Design review of an antibody Fv against a nucleotide modification associated domain-containing protein

The target is a nucleotide modification associated domain-containing protein, or possibly one domain of it. The site is almost entirely helical and mixes charged and hydrophobic side chains.

Target sequence: METYKGYTDKLADTLAKKNAAYGDAFGKSIEKYGYIAALVRMSDKWNRLNTLMIDSNGIDNLGESIQDTLLDLAGYCVLTMAELDNEDKH

Starting Fv: VH: EVQLVESGGGLVQPGGSLRLSCAASGYTISSLWVHWVRQAPGKGLEWVARVAPRSGDTSYNQKFKGRFTLSVDNSKNTAYLQMNSLRAEDTAVYYCARAGLDWWGQGTLVTVSS VL: DIQMTQSPSSLSASVGDRVTITCRSSQSSANLFGYSVLHWYQQKPGKAPKLLIYTVSFLNSGVPSRFSGSGSGTDFTLTISSLQPEDFATYFCSQANGDSWTFGQGTKVEIK

Structure prediction before any mutation:
Amino acid sequence: METYKGYTDKLADTLAKKNAAYGDAFGKSIEKYGYIAALVRMSDKWNRLNTLMIDSNGIDNLGESIQDTLLDLAGYCVLTMAELDNEDKH
Amino acid sequence: EVQLVESGGGLVQPGGSLRLSCAASGYTISSLWVHWVRQAPGKGLEWVARVAPRSGDTSYNQKFKGRFTLSVDNSKNTAYLQMNSLRAEDTAVYYCARAGLDWWGQGTLVTVSS
Amino acid sequence: DIQMTQSPSSLSASVGDRVTITCRSSQSSANLFGYSVLHWYQQKPGKAPKLLIYTVSFLNSGVPSRFSGSGSGTDFTLTISSLQPEDFATYFCSQANGDSWTFGQGTKVEIK
Repeated sequence: METYKGYTDKLADTLAKKNAAYGDAFGKSIEKYGYIAALVRMSDKWNRLNTLMIDSNGIDNLGESIQDTLLDLAGYCVLTMAELDNEDKH
Repeated sequence: EVQLVESGGGLVQPGGSLRLSCAASGYTISSLWVHWVRQAPGKGLEWVARVAPRSGDTSYNQKFKGRFTLSVDNSKNTAYLQMNSLRAEDTAVYYCARAGLDWWGQGTLVTVSS
Repeated sequence: DIQMTQSPSSLSASVGDRVTITCRSSQSSANLFGYSVLHWYQQKPGKAPKLLIYTVSFLNSGVPSRFSGSGSGTDFTLTISSLQPEDFATYFCSQANGDSWTFGQGTKVEIK
């Protein structure tokens, strides 16, 4: 049974690996297009959740797909908070 | 509350110069790109330039070919548009807007006339 | 050289009417995670433009639900489902083009 710390550690590790491999493309999109970039990306994941949770007919590994989508959404929340921290450092 | 306040507009003769200011409050100007957009009286909107305040990187509408220069003073939370060699057709309300053009100032009028 | 063309340039309508404004781009807008970065603005005389719809179809906060946006590729539509007196204004579309923005010429909506 995973604790809250188990999920947040998994999230932190995932974000660190993606940042090392791909850089901060999400933060750059916020800088260029504003915070609507964050809302658009989160809306993608929200819509994905609606599909998975509402129309799940024939979807294999539904639980894993829901958790992966939730993890992505939480990741964008964290990345948005990190971008707000850049605002504060000025 | 987020605010962008333009200032520095006024009447100037052809060939003259003006520096416009865009003072930001309610957010840190370095967090997002800043754009300048202008609107000639009774006309549509025209993109002028942008600055990425973190890096100082800029891009300009080629129409203005070196006559306009953007800068940012992050310590004053303010962006600037230096306009040189002004012409009658530069007469417009000049707006600053932050990235995504989601928030606009109320504009400052520049009139170029003899 | 990207152009945005709005249609119509002006229109007159009664309170309660459904109003449709179209915007056509000469090229596709820049991608934001698969979305066209196309926005709709309302501008009243003497005022700065106000964002209504962002990224084609997303309703901005505080904007009445009678406003909606749709479209893809190069063709986009702003709809006002039931025109109200306060909707008398000029409407602009815009799209991102690399680091820059291109605007439609505007559509003036007059109430009969």

Numbering is sequential along each chain and follows no antibody scheme. At the start, the heavy chain meets target Ile30 to Tyr33 and the region around Glu83 and Glu87, while the light chain contacts target residues from Phe26 to Asp44. All structures and binding changes here are computational predictions, and none is confirmed by measurement. Each mutant is built on and compared with the template, meaning the best design so far.

1. Binding is evaluated for light-chain F33Y, which is predicted to help. Phenylalanine in this CDR-L1 position lies against target Phe26, Ser29 and Arg41, whereas tyrosine keeps only Arg41. Later models show it hydrogen bonding to target Ser29, so the hydroxyl may suit this partly polar spot. This mutant becomes the template.

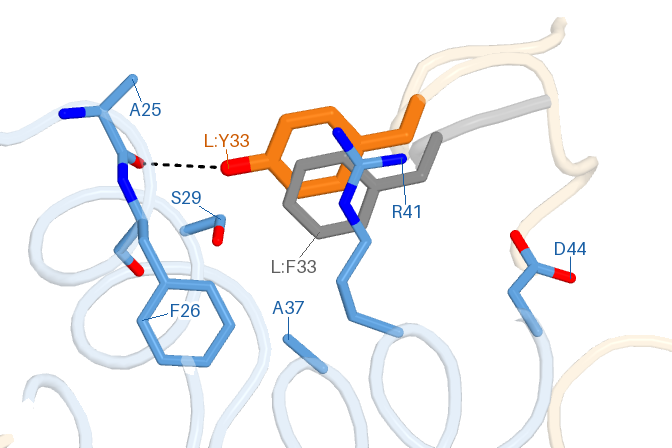
Light-chain F33Y, old side chain gray and new orange, with target residues including Phe26, Ser29 and Arg41 in blue. Each close-up shows one of several predicted models, with close polar atoms joined by dashes; the text goes by what most predictions agree on, which may be fewer bonds.

2. Our calculations indicate that heavy-chain S31T + light-chain N31G + light-chain Y35N is neutral toward complex formation. Thr31 still touches target Glu87, and Gly31 gives up only a glancing contact with target Tyr33. Asn35 preserves the Val40 contact and Asp44 hydrogen bond on the target, suggesting that a smaller polar residue can serve here. The template is unchanged.

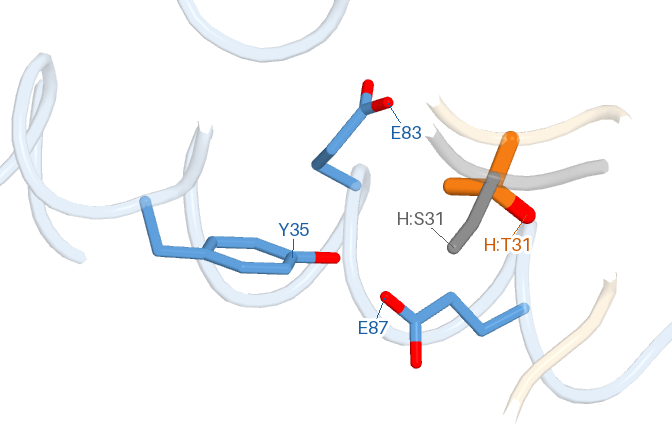
Heavy-chain S31T with target Tyr35, Glu83 and Glu87.

3. Incorporating heavy-chain L32A + light-chain A96L + light-chain G98W is expected to reduce affinity. Alanine loses most of leucine's packing against target Ile30, Glu31 and Tyr35. In CDR-L3, Leu96 gains packing on target Tyr33 and Trp98 keeps the backbone hydrogen bond to target Lys32, but light-chain Asp99 loses its salt bridge to that lysine. Either loss could matter, and the set is dropped.

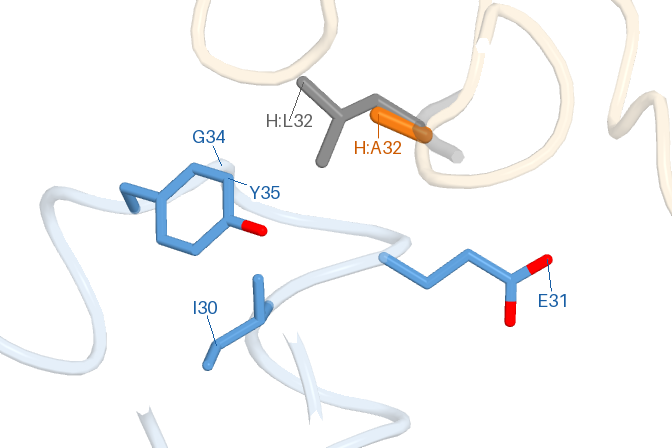
Heavy-chain L32A with target Ile30, Glu31, Gly34 and Tyr35.

4. Light-chain V56A helps predicted binding. Neither side chain at this CDR-L2 position holds a contact with the target. Light-chain Trp101 now reaches target Tyr33 and heavy-chain Ala99 leaves target Lys32, so the effect may be indirect. The substitution is carried forward.

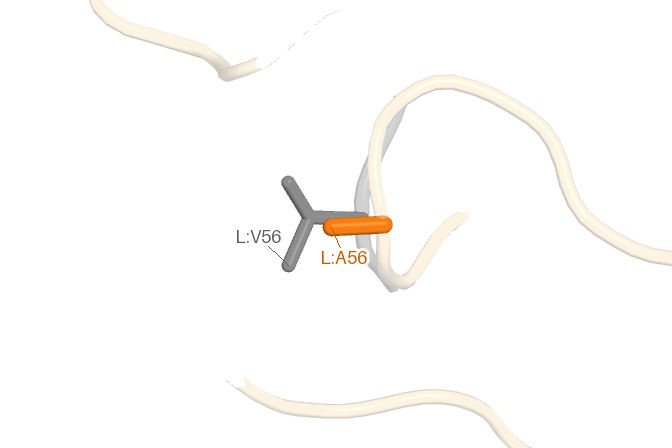
Light-chain V56A, with no target residue near enough to draw.

5. Our calculations indicate that heavy-chain A99V strongly disfavors complex formation. Alanine in CDR-H3 rests on target Tyr33, and valine touches Lys32 as well. The added contact does not explain the loss, though a branched side chain may crowd a closely fitting loop. Alanine stays.

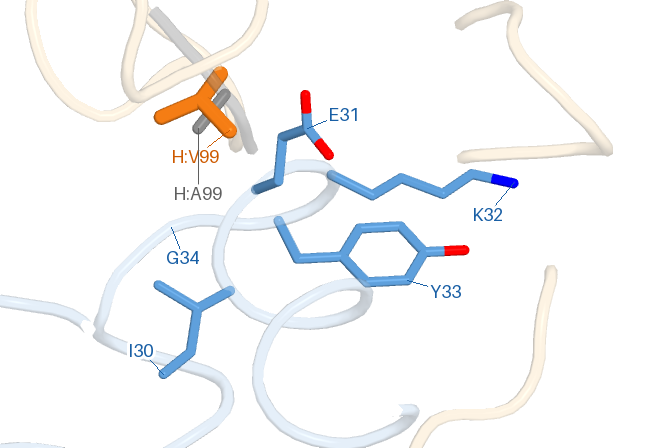
Heavy-chain A99V with target Ile30 through Gly34.

6. Incorporating heavy-chain T28S is not expected to alter affinity. Serine in CDR-H1 still touches target Glu87 but lacks threonine's hydrogen bond to its backbone. Meanwhile, light-chain Tyr35 recovers a hydrogen bond to target Asp44 that the template lacks. These shifts either offset each other or matter little, and threonine stays.

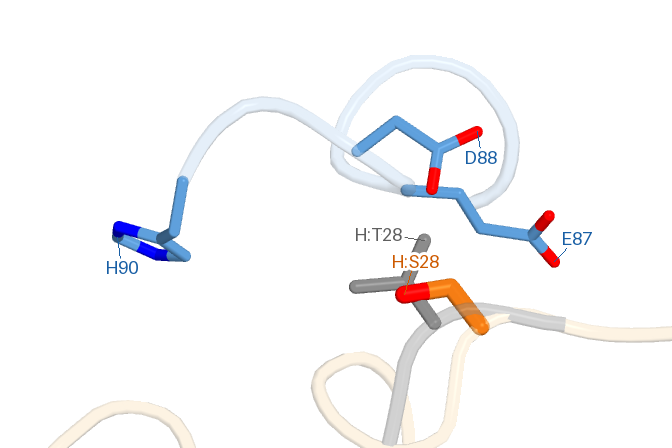
Heavy-chain T28S with target Glu87, Asp88 and His90.

7. Binding is evaluated for heavy-chain W33H + light-chain Y54N + light-chain F58Y, which is predicted to hurt. His33 keeps tryptophan's contacts with target Glu31 and Lys32. Framework residue Asn54 and light-chain Thr55 both lose target Val40, while Tyr58 trades target Ser43 for Ile36 and Leu39. Poorer cover of hydrophobic Val40 is a plausible cause, though no substitution is isolated. The set is dropped.

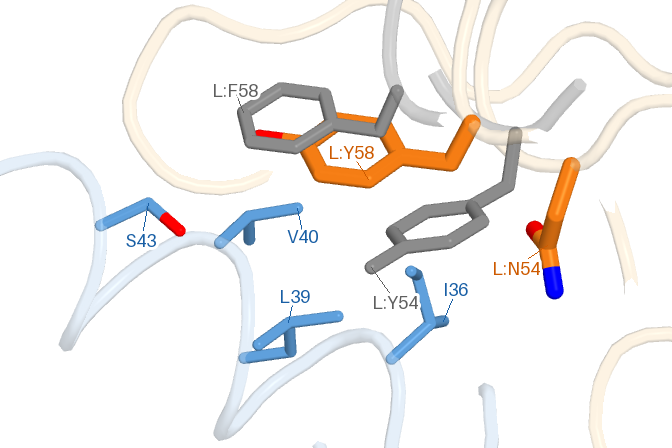
Light-chain F58Y + Y54N with target Ile36, Leu39, Val40 and Ser43.

8. In our calculations, heavy-chain T28W is neutral toward complex formation. Tryptophan keeps the contacts with target Glu87, hydrogen bonds to the Lys89 backbone and lies against Lys89 and His90. Contacts at this possibly mobile end of the target seem to add little. The template stands.

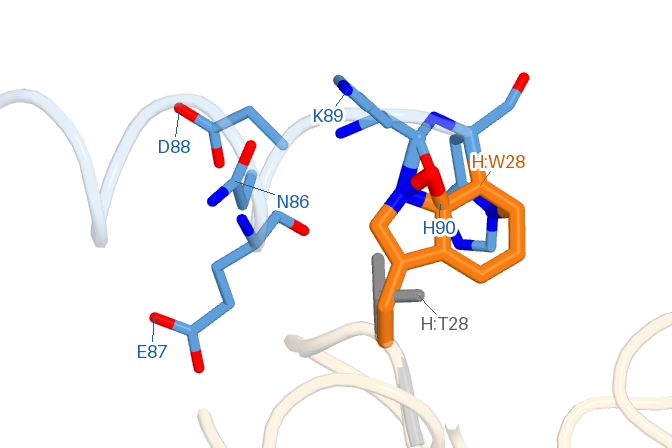
Heavy-chain T28W with target Asn86 through His90.

9. Incorporating heavy-chain G100E is expected to reduce affinity sharply. Glycine in CDR-H3 hydrogen bonds to target Tyr33, backbone to backbone. The glutamate mutant cannot be placed reliably on the target, so its contacts are unknown, but such a close approach probably leaves little room for a charged side chain. Glycine stays.

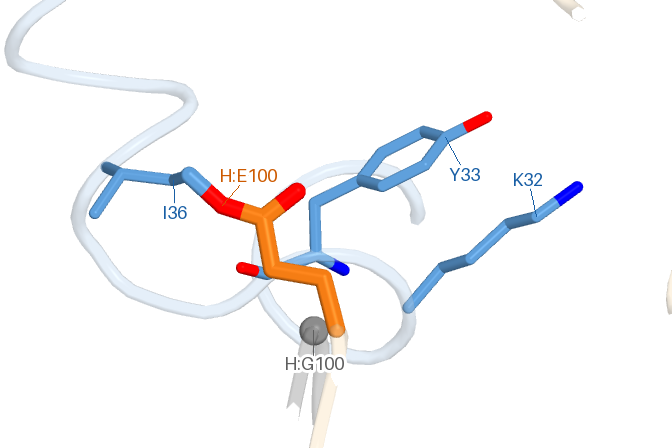
Heavy-chain G100E with target Lys32, Tyr33 and Ile36.

10. Heavy-chain W33E neither helps nor hurts modelled binding. Like tryptophan, glutamate lies against target Glu31 and Lys32 and forms a main-chain hydrogen bond with Glu31, an interaction that needs no indole ring. Heavy-chain Gly100 loses its bond to target Tyr33, while heavy-chain Pro53 and Arg54 gain contacts with Glu31. The template is unchanged.

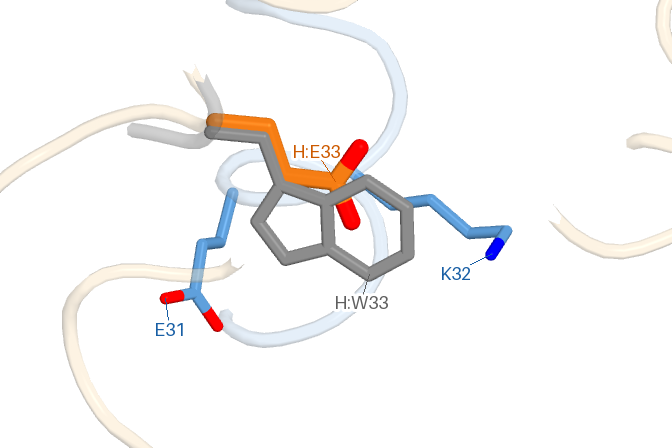
Heavy-chain W33E with target Glu31 and Lys32.

11. Our calculations indicate that light-chain L32N disfavors complex formation. Leucine covers target Tyr33, Ala37 and Val40, whereas asparagine makes no lasting contact. Neighboring light-chain Tyr33 also loses its hydrogen bond to target Ser29 and its packing on Arg41. A polar amide appears poorly matched to the hydrophobic patch, and leucine stays.

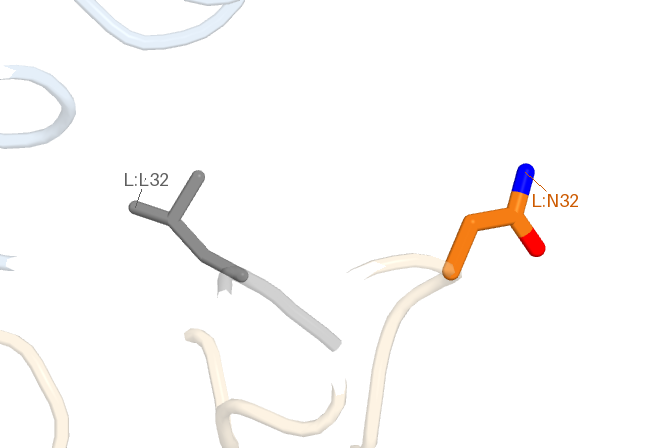
Light-chain L32N, with the old binder overlaid on the new pose and no target residue near enough to draw.

12. Incorporating light-chain Y35V is predicted to leave affinity about the same. In this template tyrosine contacts only target Val40, which valine merely grazes. The ring's packing appears dispensable, but the substitution is not adopted.

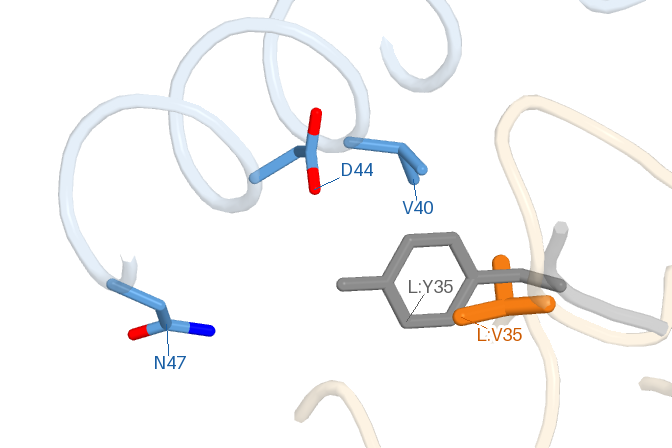
Light-chain Y35V with target Val40, Asp44 and Asn47.

13. Binding is evaluated for heavy-chain T28N, which is predicted neither to help nor to hurt. Asparagine, like serine, touches target Glu87 without bonding to its backbone, suggesting that this bond contributes little. Threonine stays.

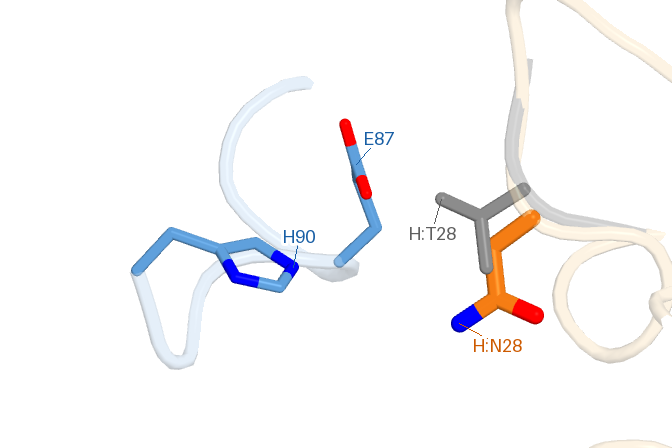
Heavy-chain T28N with target Glu87 and His90.

14. Our calculations indicate that light-chain N31K + Y35H + S36P favors complex formation. His35 keeps target Val40 and adds packing and a hydrogen bond with Asp44. Light-chain positions 31 and 36 make no stable contact before or after, although proline could stiffen CDR-L1. No single substitution can be credited, particularly as an Asp44 bond returns in mutant 6 without a gain. All three enter the template.

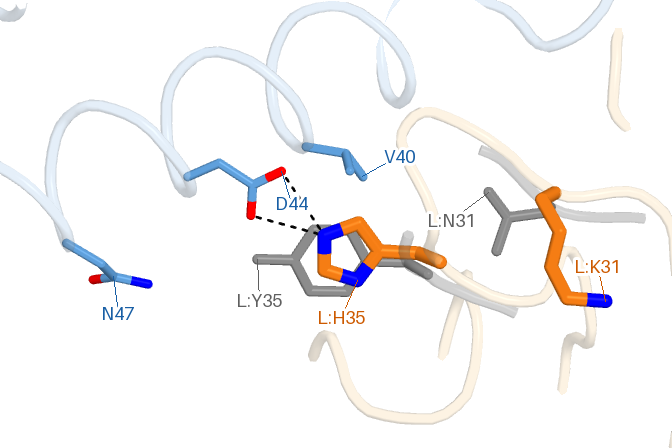
Light-chain Y35H + N31K with target Val40, Asp44 and Asn47.

15. Incorporating heavy-chain R54K + A99G + G100I is expected to reduce affinity greatly. Lys54 in CDR-H2 loses arginine's salt bridge to target Glu83, and Gly99 only brushes target Tyr33, where alanine packs. Ile100 lies against target Tyr33 and Ile36 and keeps the backbone bond to Tyr33, but loses the one to Lys32. Crowding in CDR-H3 would fit mutant 9, though any of the three may contribute. The set is dropped.

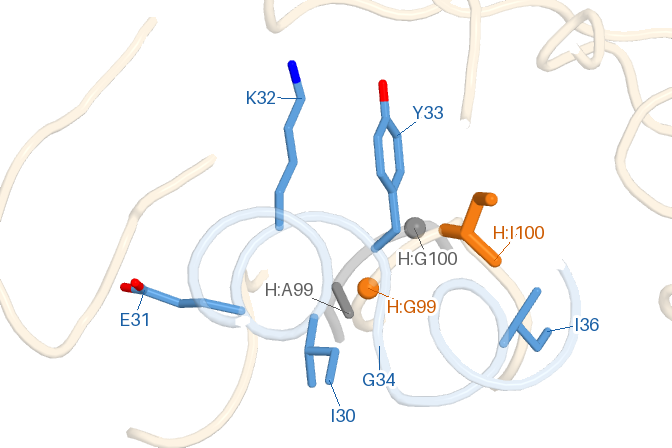
Heavy-chain G100I + A99G with target Ile30 through Gly34 and Ile36.

16. Heavy-chain S30F + heavy-chain G100K + light-chain L32H hurts predicted binding severely. Phe30, replacing a serine with no stable contact, hardly reaches target Asn86. Lys100 touches target Ile36 but loses the backbone bonds to Lys32 and Tyr33. His32 keeps target Ala37 and Val40 and bonds to the Ala37 backbone, but leaves Tyr33. Mutants 9 and 11 make the latter two substitutions the likelier causes. The template stands.

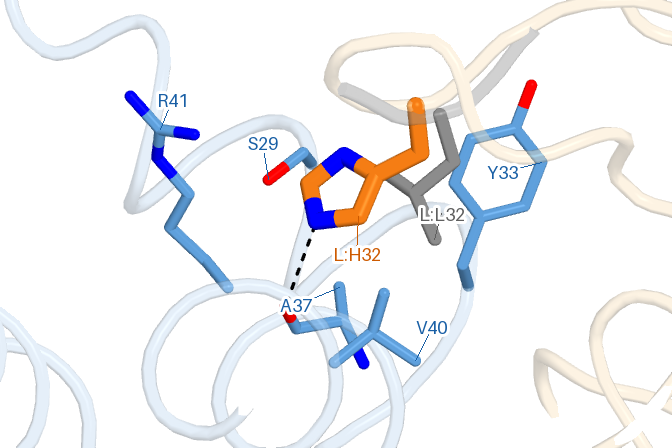
Light-chain L32H with target Ser29, Tyr33, Ala37, Val40 and Arg41.

17. Our calculations indicate that heavy-chain S31Y is neutral toward complex formation. Serine touches only target Glu87, while tyrosine also reaches Asn86 and His90 and hydrogen bonds to Glu83. Heavy-chain Gly100 loses its bond to target Tyr33, which may offset these gains, or this edge may simply offer little. Serine stays.

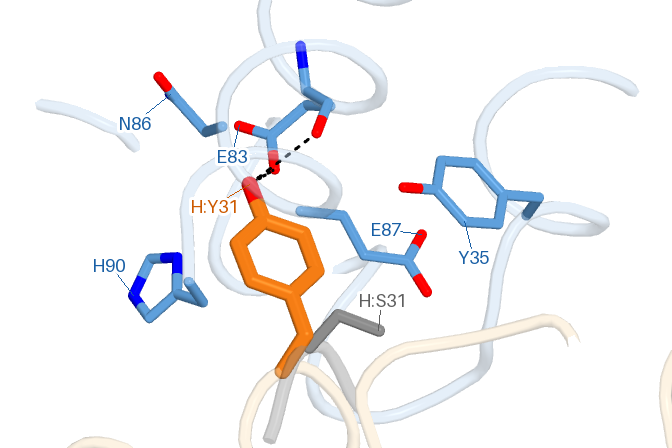
Heavy-chain S31Y with target Glu83, Asn86, Glu87 and His90.

The best design is mutant 14, which carries light-chain N31K + F33Y + Y35H + S36P + V56A. Its predicted binding is far better than that of the starting Fv, and its interface is modelled with moderate confidence.

Final Fv: VH: EVQLVESGGGLVQPGGSLRLSCAASGYTISSLWVHWVRQAPGKGLEWVARVAPRSGDTSYNQKFKGRFTLSVDNSKNTAYLQMNSLRAEDTAVYYCARAGLDWWGQGTLVTVSS VL: DIQMTQSPSSLSASVGDRVTITCRSSQSSAKLYGHPVLHWYQQKPGKAPKLLIYTASFLNSGVPSRFSGSGSGTDFTLTISSLQPEDFATYFCSQANGDSWTFGQGTKVEIK

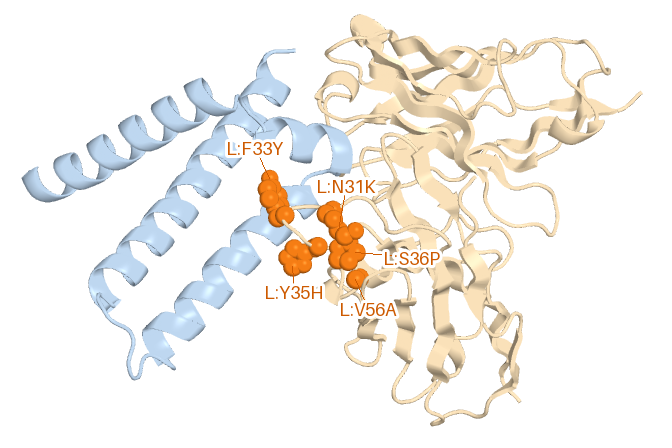
The final complex, target pale blue and binder pale orange, with side chains that differ from the start as orange spheres.

The predictions favor a close fit of small CDR-H3 residues against target Lys32 and Tyr33, with glycine at heavy-chain 100 and alanine at 99. They also favor hydrophobic cover of target Tyr33, Ile36, Ala37 and Val40, supplied by light-chain Leu32 and probably Tyr54. Elsewhere in the light chain, tyrosine at 33 and alanine at 56 each help individually, while Lys31, His35 and Pro36 are supported only as a set.

Heavy-chain Leu32 seems worth keeping, as do the salt bridges from heavy-chain Arg54 to target Glu83 and from light-chain Asp99 to target Lys32, though that evidence comes from combined substitutions. Heavy-chain positions 28, 31 and 33 tolerate varied side chains, and extra contacts near the target's C-terminus bring no predicted gain. The predictions argue most clearly against larger side chains at heavy-chain 99 or 100 and against a polar replacement for light-chain Leu32.